Researcher: The target is a lysozyme inhibitor LprI family protein from Burkholderiaceae, possibly just one domain of it: MDEKPAACKTGLEKKITAWKKRRDASCKKSAVEENGGGSIVPMEIAACEADETERMTKVIRAKKCHDN

The starting binder is a nanobody: QVQLVESGGGLVQAGGSLRLSCAASGRTSSIRVIGWFRQAPGKEREIVGAILWSGDYTYYADSVRGRVTISRDYAQNTVYLQMNSLKPEDTAVYYCAARPPYSLLRTRSPNSYAYWGQGTQVTVSS

Predicted structure:
Amino acid sequence: MDEKPAACKTGLEKKITAWKKRRDASCKKSAVEENGGGSIVPMEIAACEADETERMTKVIRAKKCHDN
Amino acid sequence: QVQLVESGGGLVQAGGSLRLSCAASGRTSSIRVIGWFRQAPGKEREIVGAILWSGDYTYYADSVRGRVTISRDYAQNTVYLQMNSLKPEDTAVYYCAARPPYSLLRTRSPNSYAYWGQGTQVTVSS
């Protein structure tokens, strides 16, 4: 009742956009805090982003606007 | 469970080259980073370099920068450490190690790595 597939999809898109911003900021902050500067930081950012993307992909797959 | 097996160690003269291999098997989805470490007698294990499992990024410790290259063979799930211009101070047991997803973000720290190979001895004579 009152479930609107279009609104659910728009809400999911907004969550993904917000999550991407949080991921990028968090991974950069953590990589710098744990390692300081230098050539290791880009690698740690990439590793963190890969981890967070994998986690978010599982969340997206579990939540379906038309099956929930 | 990830198994790692190093090979390619041996005795070389200073100025020589060696290529070490790290063959990974088992649940390779549990690998985010492969690191190469070394431990000389009486010293702590230290990072030599690392590669993101995707292959897009590498890191090299300052002590070996310009003399080593880390690469991956995706077909064989094998990571290589090519060492050139070897010096007696490079003498050590070399280990490959795997850092799983969601681990501490400290590539240089052995504590971030859950799976370790047995080690392979590299001895560089003067």

Where does it sit?

Modeller: On a mostly helical surface, where the target's acidic Glu34, Glu44, Asp51 and Glu54 lie beside nonpolar Ile40, Met43, Ala46 and Ala47. Numbering is sequential along each chain, without an antibody scheme. All structures and outcomes here are computed, and real binding may differ.

Researcher: Each variant builds on the best design so far, the template. What about proline 101 to histidine with tyrosine 102 to lysine, in CDR3?

Modeller: The variant ranks lower. Tyr102 lies against the target's Asp51 and hydrogen bonds with it, while lysine only grazes it despite the opposite charge. Position 101 makes little contact either way, and the two swaps' effects cannot be separated.

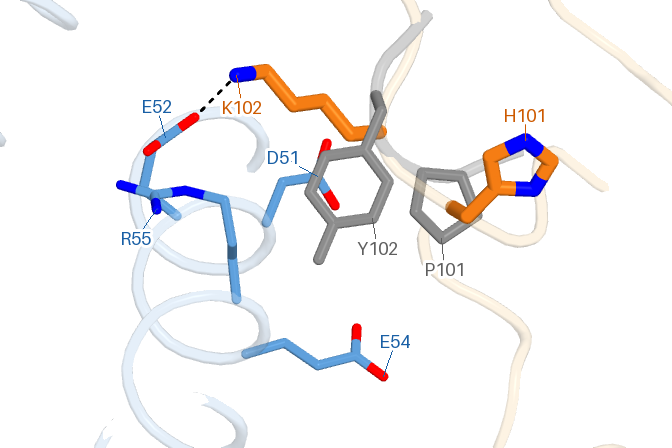
Proline 101 to histidine and tyrosine 102 to lysine near Asp51 and Glu54, with old side chains gray, new ones orange and target residues blue. Throughout, dashed lines are the polar contacts of just the one model drawn; only those that persist from model to model count as bonds in the text.

Researcher: Arginine 108 to lysine, in the same loop?

Modeller: The score is about level, so the template stays. Lysine keeps the contact with the target's Ile40 but drops the hydrogen bond to the Asn35 backbone, which therefore seems dispensable.

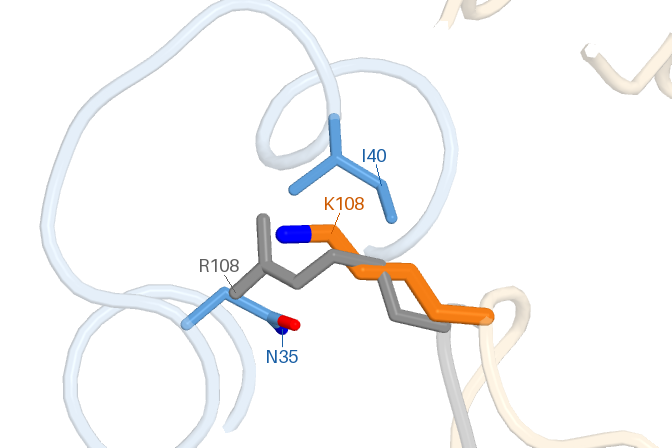
Arginine 108 to lysine beside the target's Asn35 and Ile40.

Researcher: In CDR2, alanine 50 to isoleucine with isoleucine 51 to leucine?

Modeller: Computed binding goes down. Position 50 still meets the target's Met43, and 51 still only brushes it. Contacts shift elsewhere, with the binder's Arg32 leaving Ala47 and Thr107 leaving Ile40. Added bulk at 50 may nudge the binder, though neither swap is isolated.

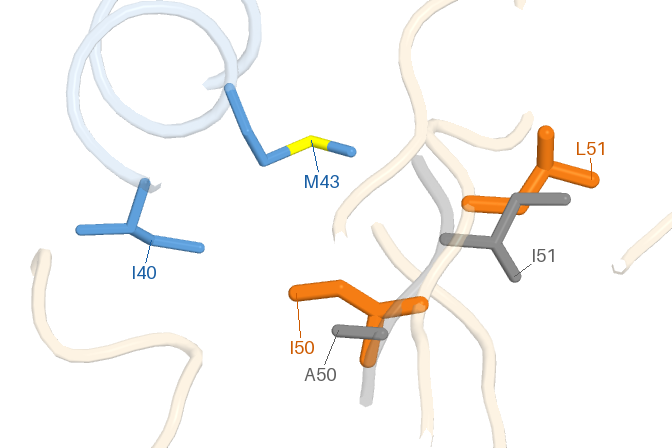
Alanine 50 to isoleucine and isoleucine 51 to leucine near the target's Ile40 and Met43.

Researcher: Serine 103 to glycine with serine 109 to aspartate, in CDR3?

Modeller: This pair ranks higher and becomes the template. Position 103 only skims the target's Asp51 before and after, 109 has no lasting contact, and the framework's Arg65 loses its hydrogen bond to Ser39. The contacts don't explain the gain. A change in the loop's preferred shape is possible, from either swap.

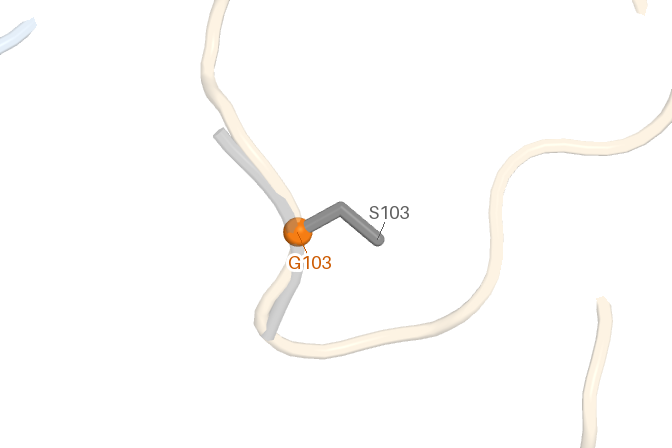
Serine 103 to glycine, with no target residue near enough to draw.

Researcher: Arginine 106 to tyrosine, also in CDR3?

Modeller: That is computed to be unfavorable. Tyrosine still rests against the target's Glu34, but the salt bridge to it disappears, as does a backbone hydrogen bond to Glu44. A bulky neutral ring may fit poorly among these polar groups.

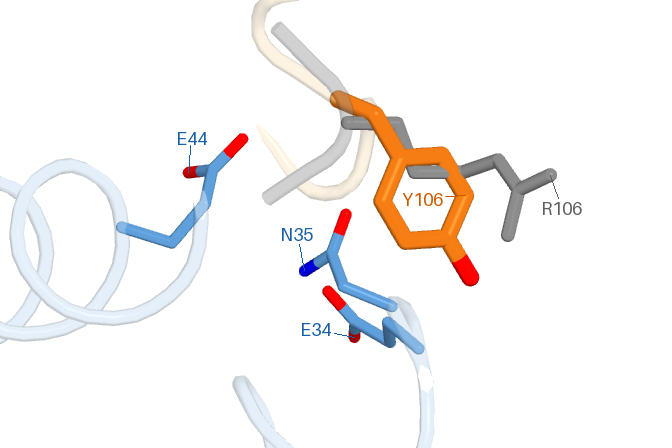
Arginine 106 to tyrosine near the target's Glu34, Asn35 and Glu44.

Researcher: In CDR1, arginine 32 to tyrosine with valine 33 to isoleucine?

Modeller: The variant ranks far lower, and no reliable placement is found for it. In the template, Arg32 stretches over the target's Ala47 and Ala50 and forms salt bridges with Asp51 and Glu54, while Val33 is marginal. Losing that charge is a plausible cause, but both residues change.

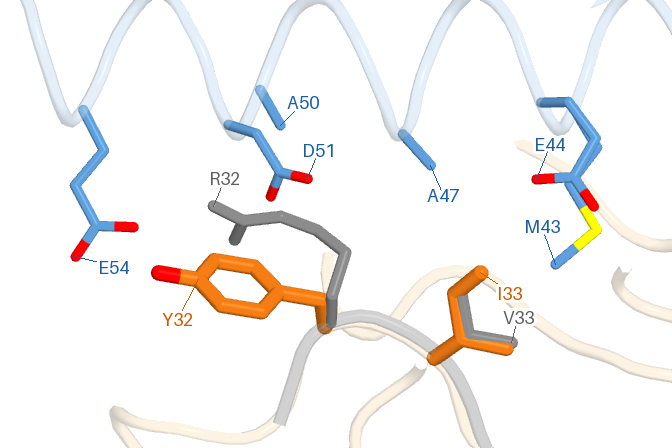
Arginine 32 to tyrosine and valine 33 to isoleucine, overlaid on the earlier pose near the target's Met43, Ala47, Asp51 and Glu54.

Researcher: Tyrosine 59 to phenylalanine in CDR2, with threonine 107 to lysine in CDR3?

Modeller: Computed binding goes down sharply. Phenylalanine keeps the target's Ile40 and adds Ser39. Lysine, however, loses threonine's hydrogen bonds to Glu44, and the binder's Leu105 lets go of Asn35 and Cys48. This suggests a long side chain at 107 unsettles the loop, though the swap at 59 may contribute.

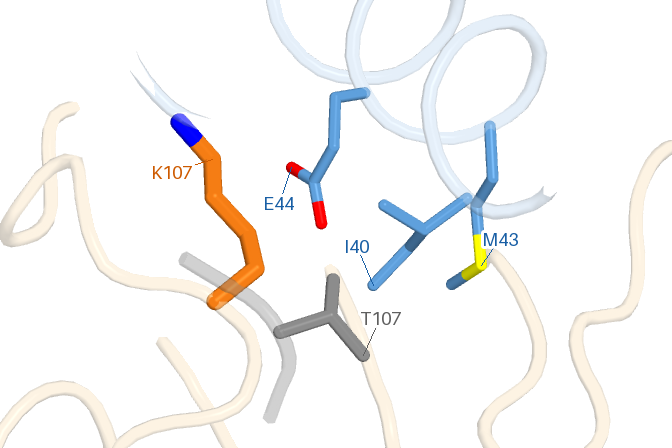
Threonine 107 to lysine beside the target's Ile40, Met43 and Glu44.

Researcher: Arginine 32 to threonine, alone?

Modeller: It is far inferior by the score. Threonine touches the target's Ala47 and hydrogen bonds to Asp51, but the salt bridges and the Ala50 contact vanish. This isolates position 32, where arginine's reach and positive charge appear to suit the acidic patch.

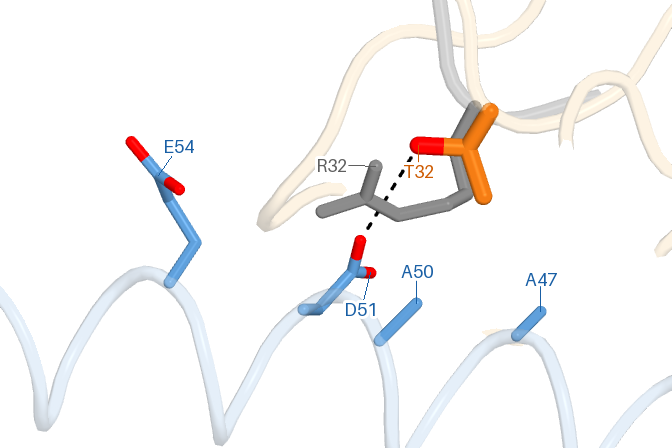
Arginine 32 to threonine facing the target's Ala47, Ala50, Asp51 and Glu54.

Researcher: Leucine 52 to serine in CDR2, with proline 101 to asparagine?

Modeller: The pair is computed to be strongly unfavorable, leaving the binding position uncertain. Leu52 covers the target's Ala46 and Ala47, a nonpolar patch that small, polar serine would probably leave exposed. Removing the proline could also loosen CDR3, so either swap may be responsible.

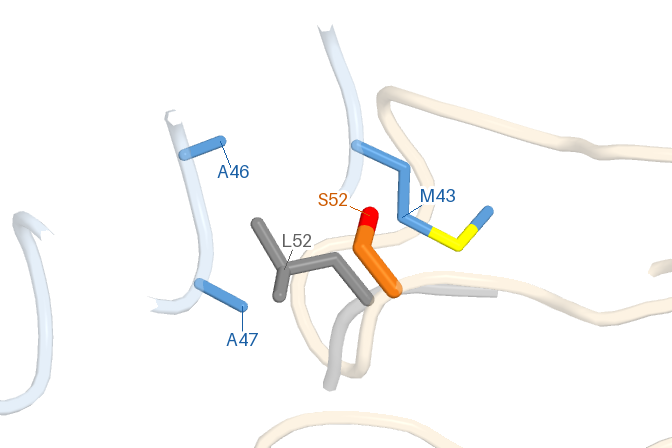
Leucine 52 to serine near the target's Met43, Ala46 and Ala47.

Researcher: Isoleucine 51 to proline with tyrosine 102 to tryptophan?

Modeller: This ranks much lower, with no dependable bound structure. Ile51 hardly reaches the target, but proline could distort the backbone there. Tryptophan might be too large where Tyr102 meets the target's Asp51 and Arg55. Both explanations are conjecture.

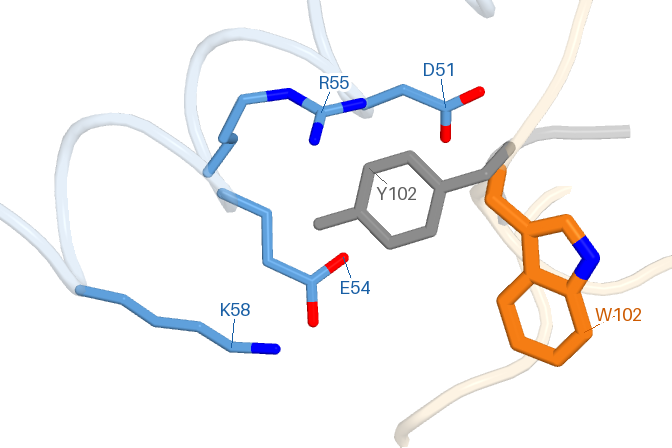
Tyrosine 102 to tryptophan, overlaid on the earlier pose near the target's Asp51, Glu54 and Arg55.

Researcher: Threonine 107 to serine?

Modeller: Computed binding goes up, and this is the new template. Serine keeps the backbone and side-chain hydrogen bonds to the target's Glu44, while giving up contact with Ile40. The hydroxyl seems to be the useful part, and shedding the methyl may let it settle more comfortably.

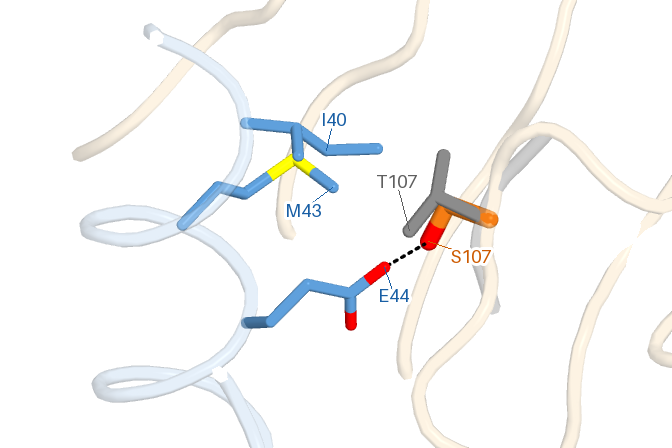
Threonine 107 to serine beside the target's Ile40, Met43 and Glu44.

Researcher: Aspartate 56 to glycine, in CDR2?

Modeller: The ranking is essentially unchanged, and the swap is not kept. Neither residue makes a persistent contact with the target.

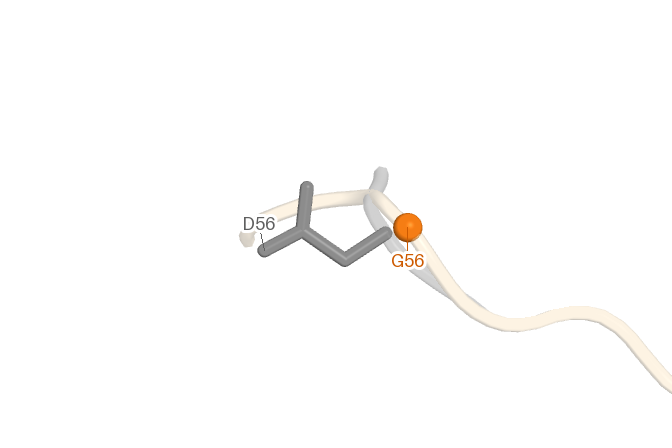
Aspartate 56 to glycine, with no target residue within drawing range.

Researcher: Arginine 106 to asparagine?

Modeller: It is computed to be neutral, so arginine stays. In this template, Arg106 lies against the target's Glu34 and hydrogen bonds to its backbone, without a salt bridge. Asparagine makes only glancing contacts, while the binder's Arg108 gains a hydrogen bond to Asn35. Charge at 106 thus looks optional here, and tyrosine's earlier cost may reflect its bulk.

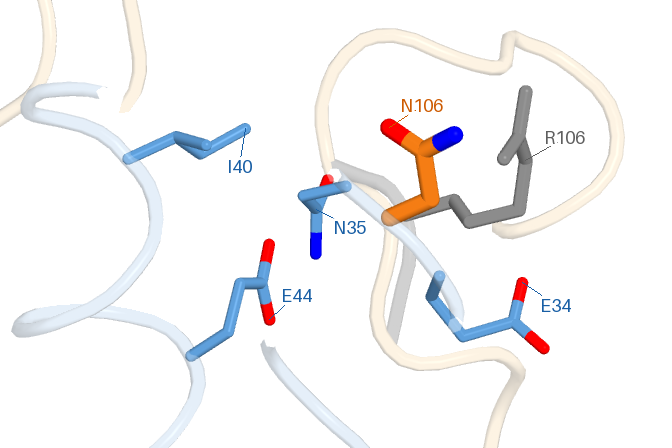
Arginine 106 to asparagine near the target's Glu34, Asn35, Ile40 and Glu44.

Researcher: Leucine 104 to isoleucine, in CDR3?

Modeller: The two score alike, and the template stands. Isoleucine has less contact with the target's Glu34, suggesting that this contact contributes little.

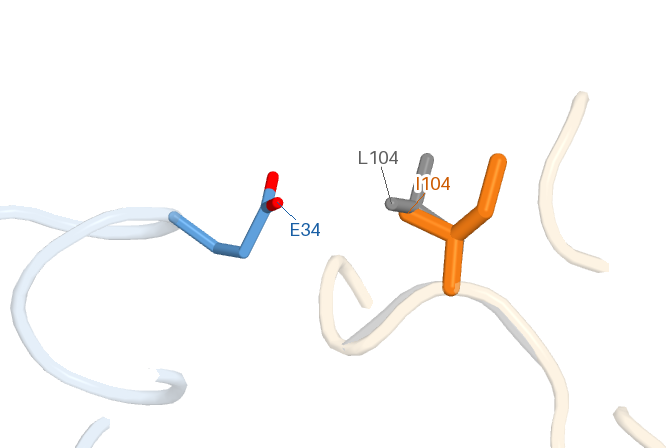
Leucine 104 to isoleucine next to the target's Glu34.

Researcher: Tyrosine 102 to phenylalanine?

Modeller: Computed binding holds steady, and tyrosine remains. Phenylalanine loses the hydrogen bond to the backbone of the target's Asp51, but keeps the one from its own backbone. Its ring still covers Asp51 and Arg55 and adds Glu54, so the ring appears to matter more than the hydroxyl.

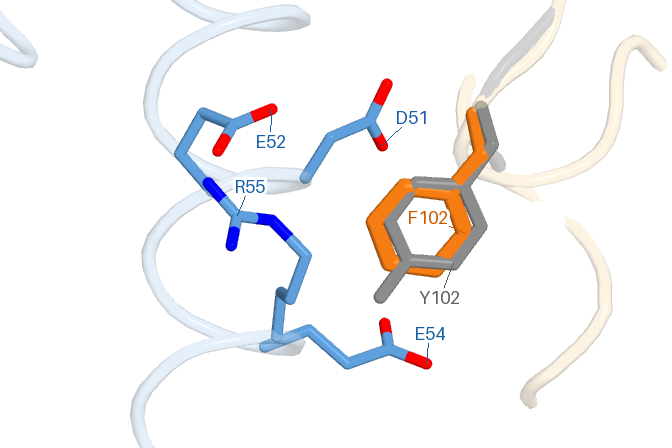
Tyrosine 102 to phenylalanine near the target's Asp51, Glu54 and Arg55.

Researcher: Tyrosine 57 to serine, in CDR2?

Modeller: It ranks about equal and is not carried forward. Serine retains the target's Met43 but gives up Pro42 and Ala46. The binder's Tyr59 and Leu105 pick up contacts with Ser39 and Ala31, respectively, which may compensate.

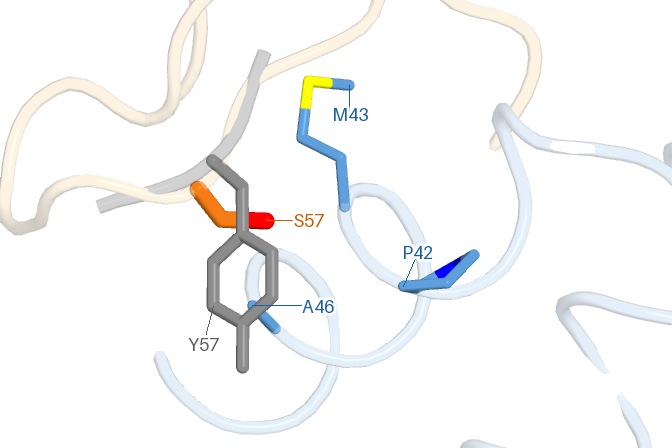
Tyrosine 57 to serine beside the target's Pro42, Met43 and Ala46.

Researcher: Arginine 32 to valine with arginine 106 to glutamine?

Modeller: The variant is greatly inferior by the score. Valine reaches only the target's Ala47, abandoning the salt bridges, while glutamine still touches and hydrogen bonds to Glu34. Given the single swaps at these positions, losing Arg32 is the likelier cause.

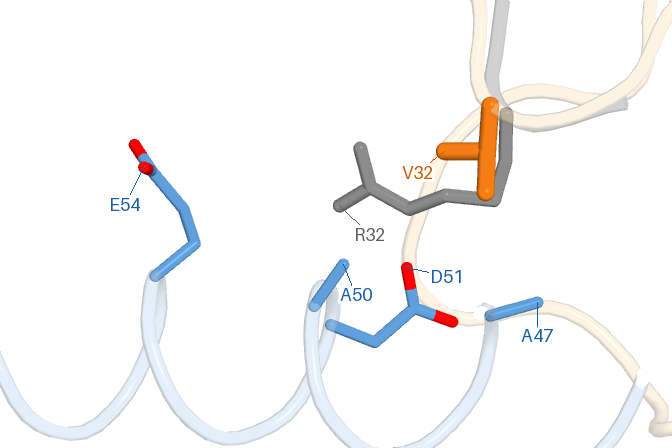
Arginine 32 to valine facing the target's Ala47, Ala50, Asp51 and Glu54.

Researcher: In CDR3, arginine 99 to tyrosine with leucine 105 to lysine?

Modeller: Computed binding goes down steeply. Tyrosine loses the salt bridge to the target's Glu44 and finds no stable replacement. Lysine gains one with Asp51, but leaves Ser30 and Cys48, which leucine nestles against. The new charge pair apparently cannot cover those losses, whose separate costs are unknown.

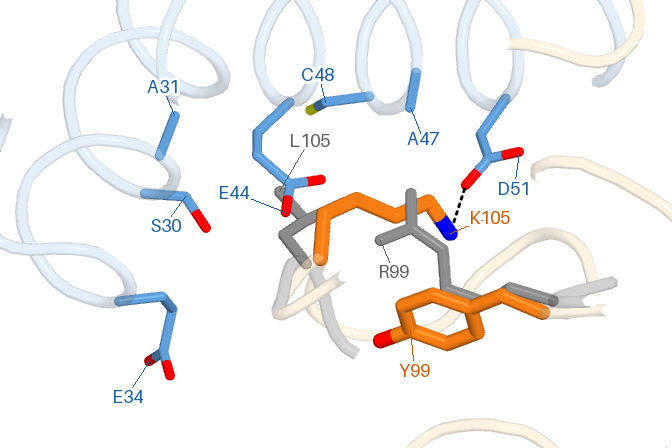
Leucine 105 to lysine and arginine 99 to tyrosine among the target's Ser30, Glu44, Cys48 and Asp51.

Researcher: Proline 101 to methionine?

Modeller: It ranks far lower, and the prediction cannot place the binder with confidence. Proline only brushes the target's Asp51 and Glu54, so its rigid ring probably serves to shape CDR3. That fits the declines in both paired variants that replace it.

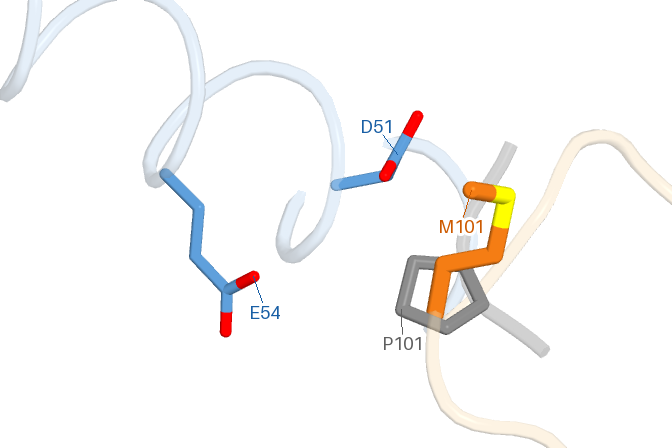
Proline 101 to methionine near the target's Asp51 and Glu54.

Researcher: Which design comes out best overall?

Modeller: The one combining serine 103 to glycine, serine 109 to aspartate and threonine 107 to serine. It ranks far higher than the start, with a moderately confident predicted interface: QVQLVESGGGLVQAGGSLRLSCAASGRTSSIRVIGWFRQAPGKEREIVGAILWSGDYTYYADSVRGRVTISRDYAQNTVYLQMNSLKPEDTAVYYCAARPPYGLLRSRDPNSYAYWGQGTQVTVSS

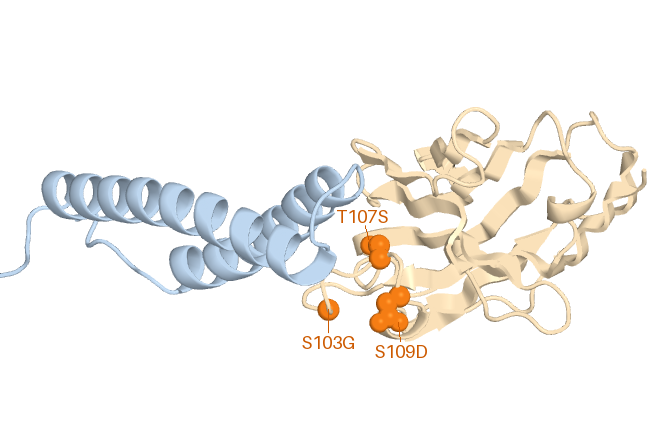
The final complex, with the target pale blue, the binder pale orange and side chains that differ from the start as orange spheres.

Researcher: What does this target want from a binder?

Modeller: The predictions favor a long, positive side chain at binder position 32, arginine among those tried, reaching the target's Asp51 and Glu54. They favor a small hydroxyl residue at 107 for Glu44, serine over threonine, and proline at 101. Tyrosine and phenylalanine both suit 102.

Paired swaps give weaker support for keeping Arg99 against the target's Glu44, Leu105 against Ser30 and Cys48, Leu52 over Ala46 and Ala47, and a small residue at 50 beside Met43. Gly103 and Asp109 are favored as a pair. Binder positions 56, 57, 104 and 108 tolerate the swaps tried, and 106 accepts asparagine.

The predictions argue against shortening or neutralizing 32, replacing Pro101 and putting tyrosine at 106. Although the site is acidic, no variant with lysine at 102, 105 or 107 comes out ahead, so positive charge seems useful only where it also fits the local shape.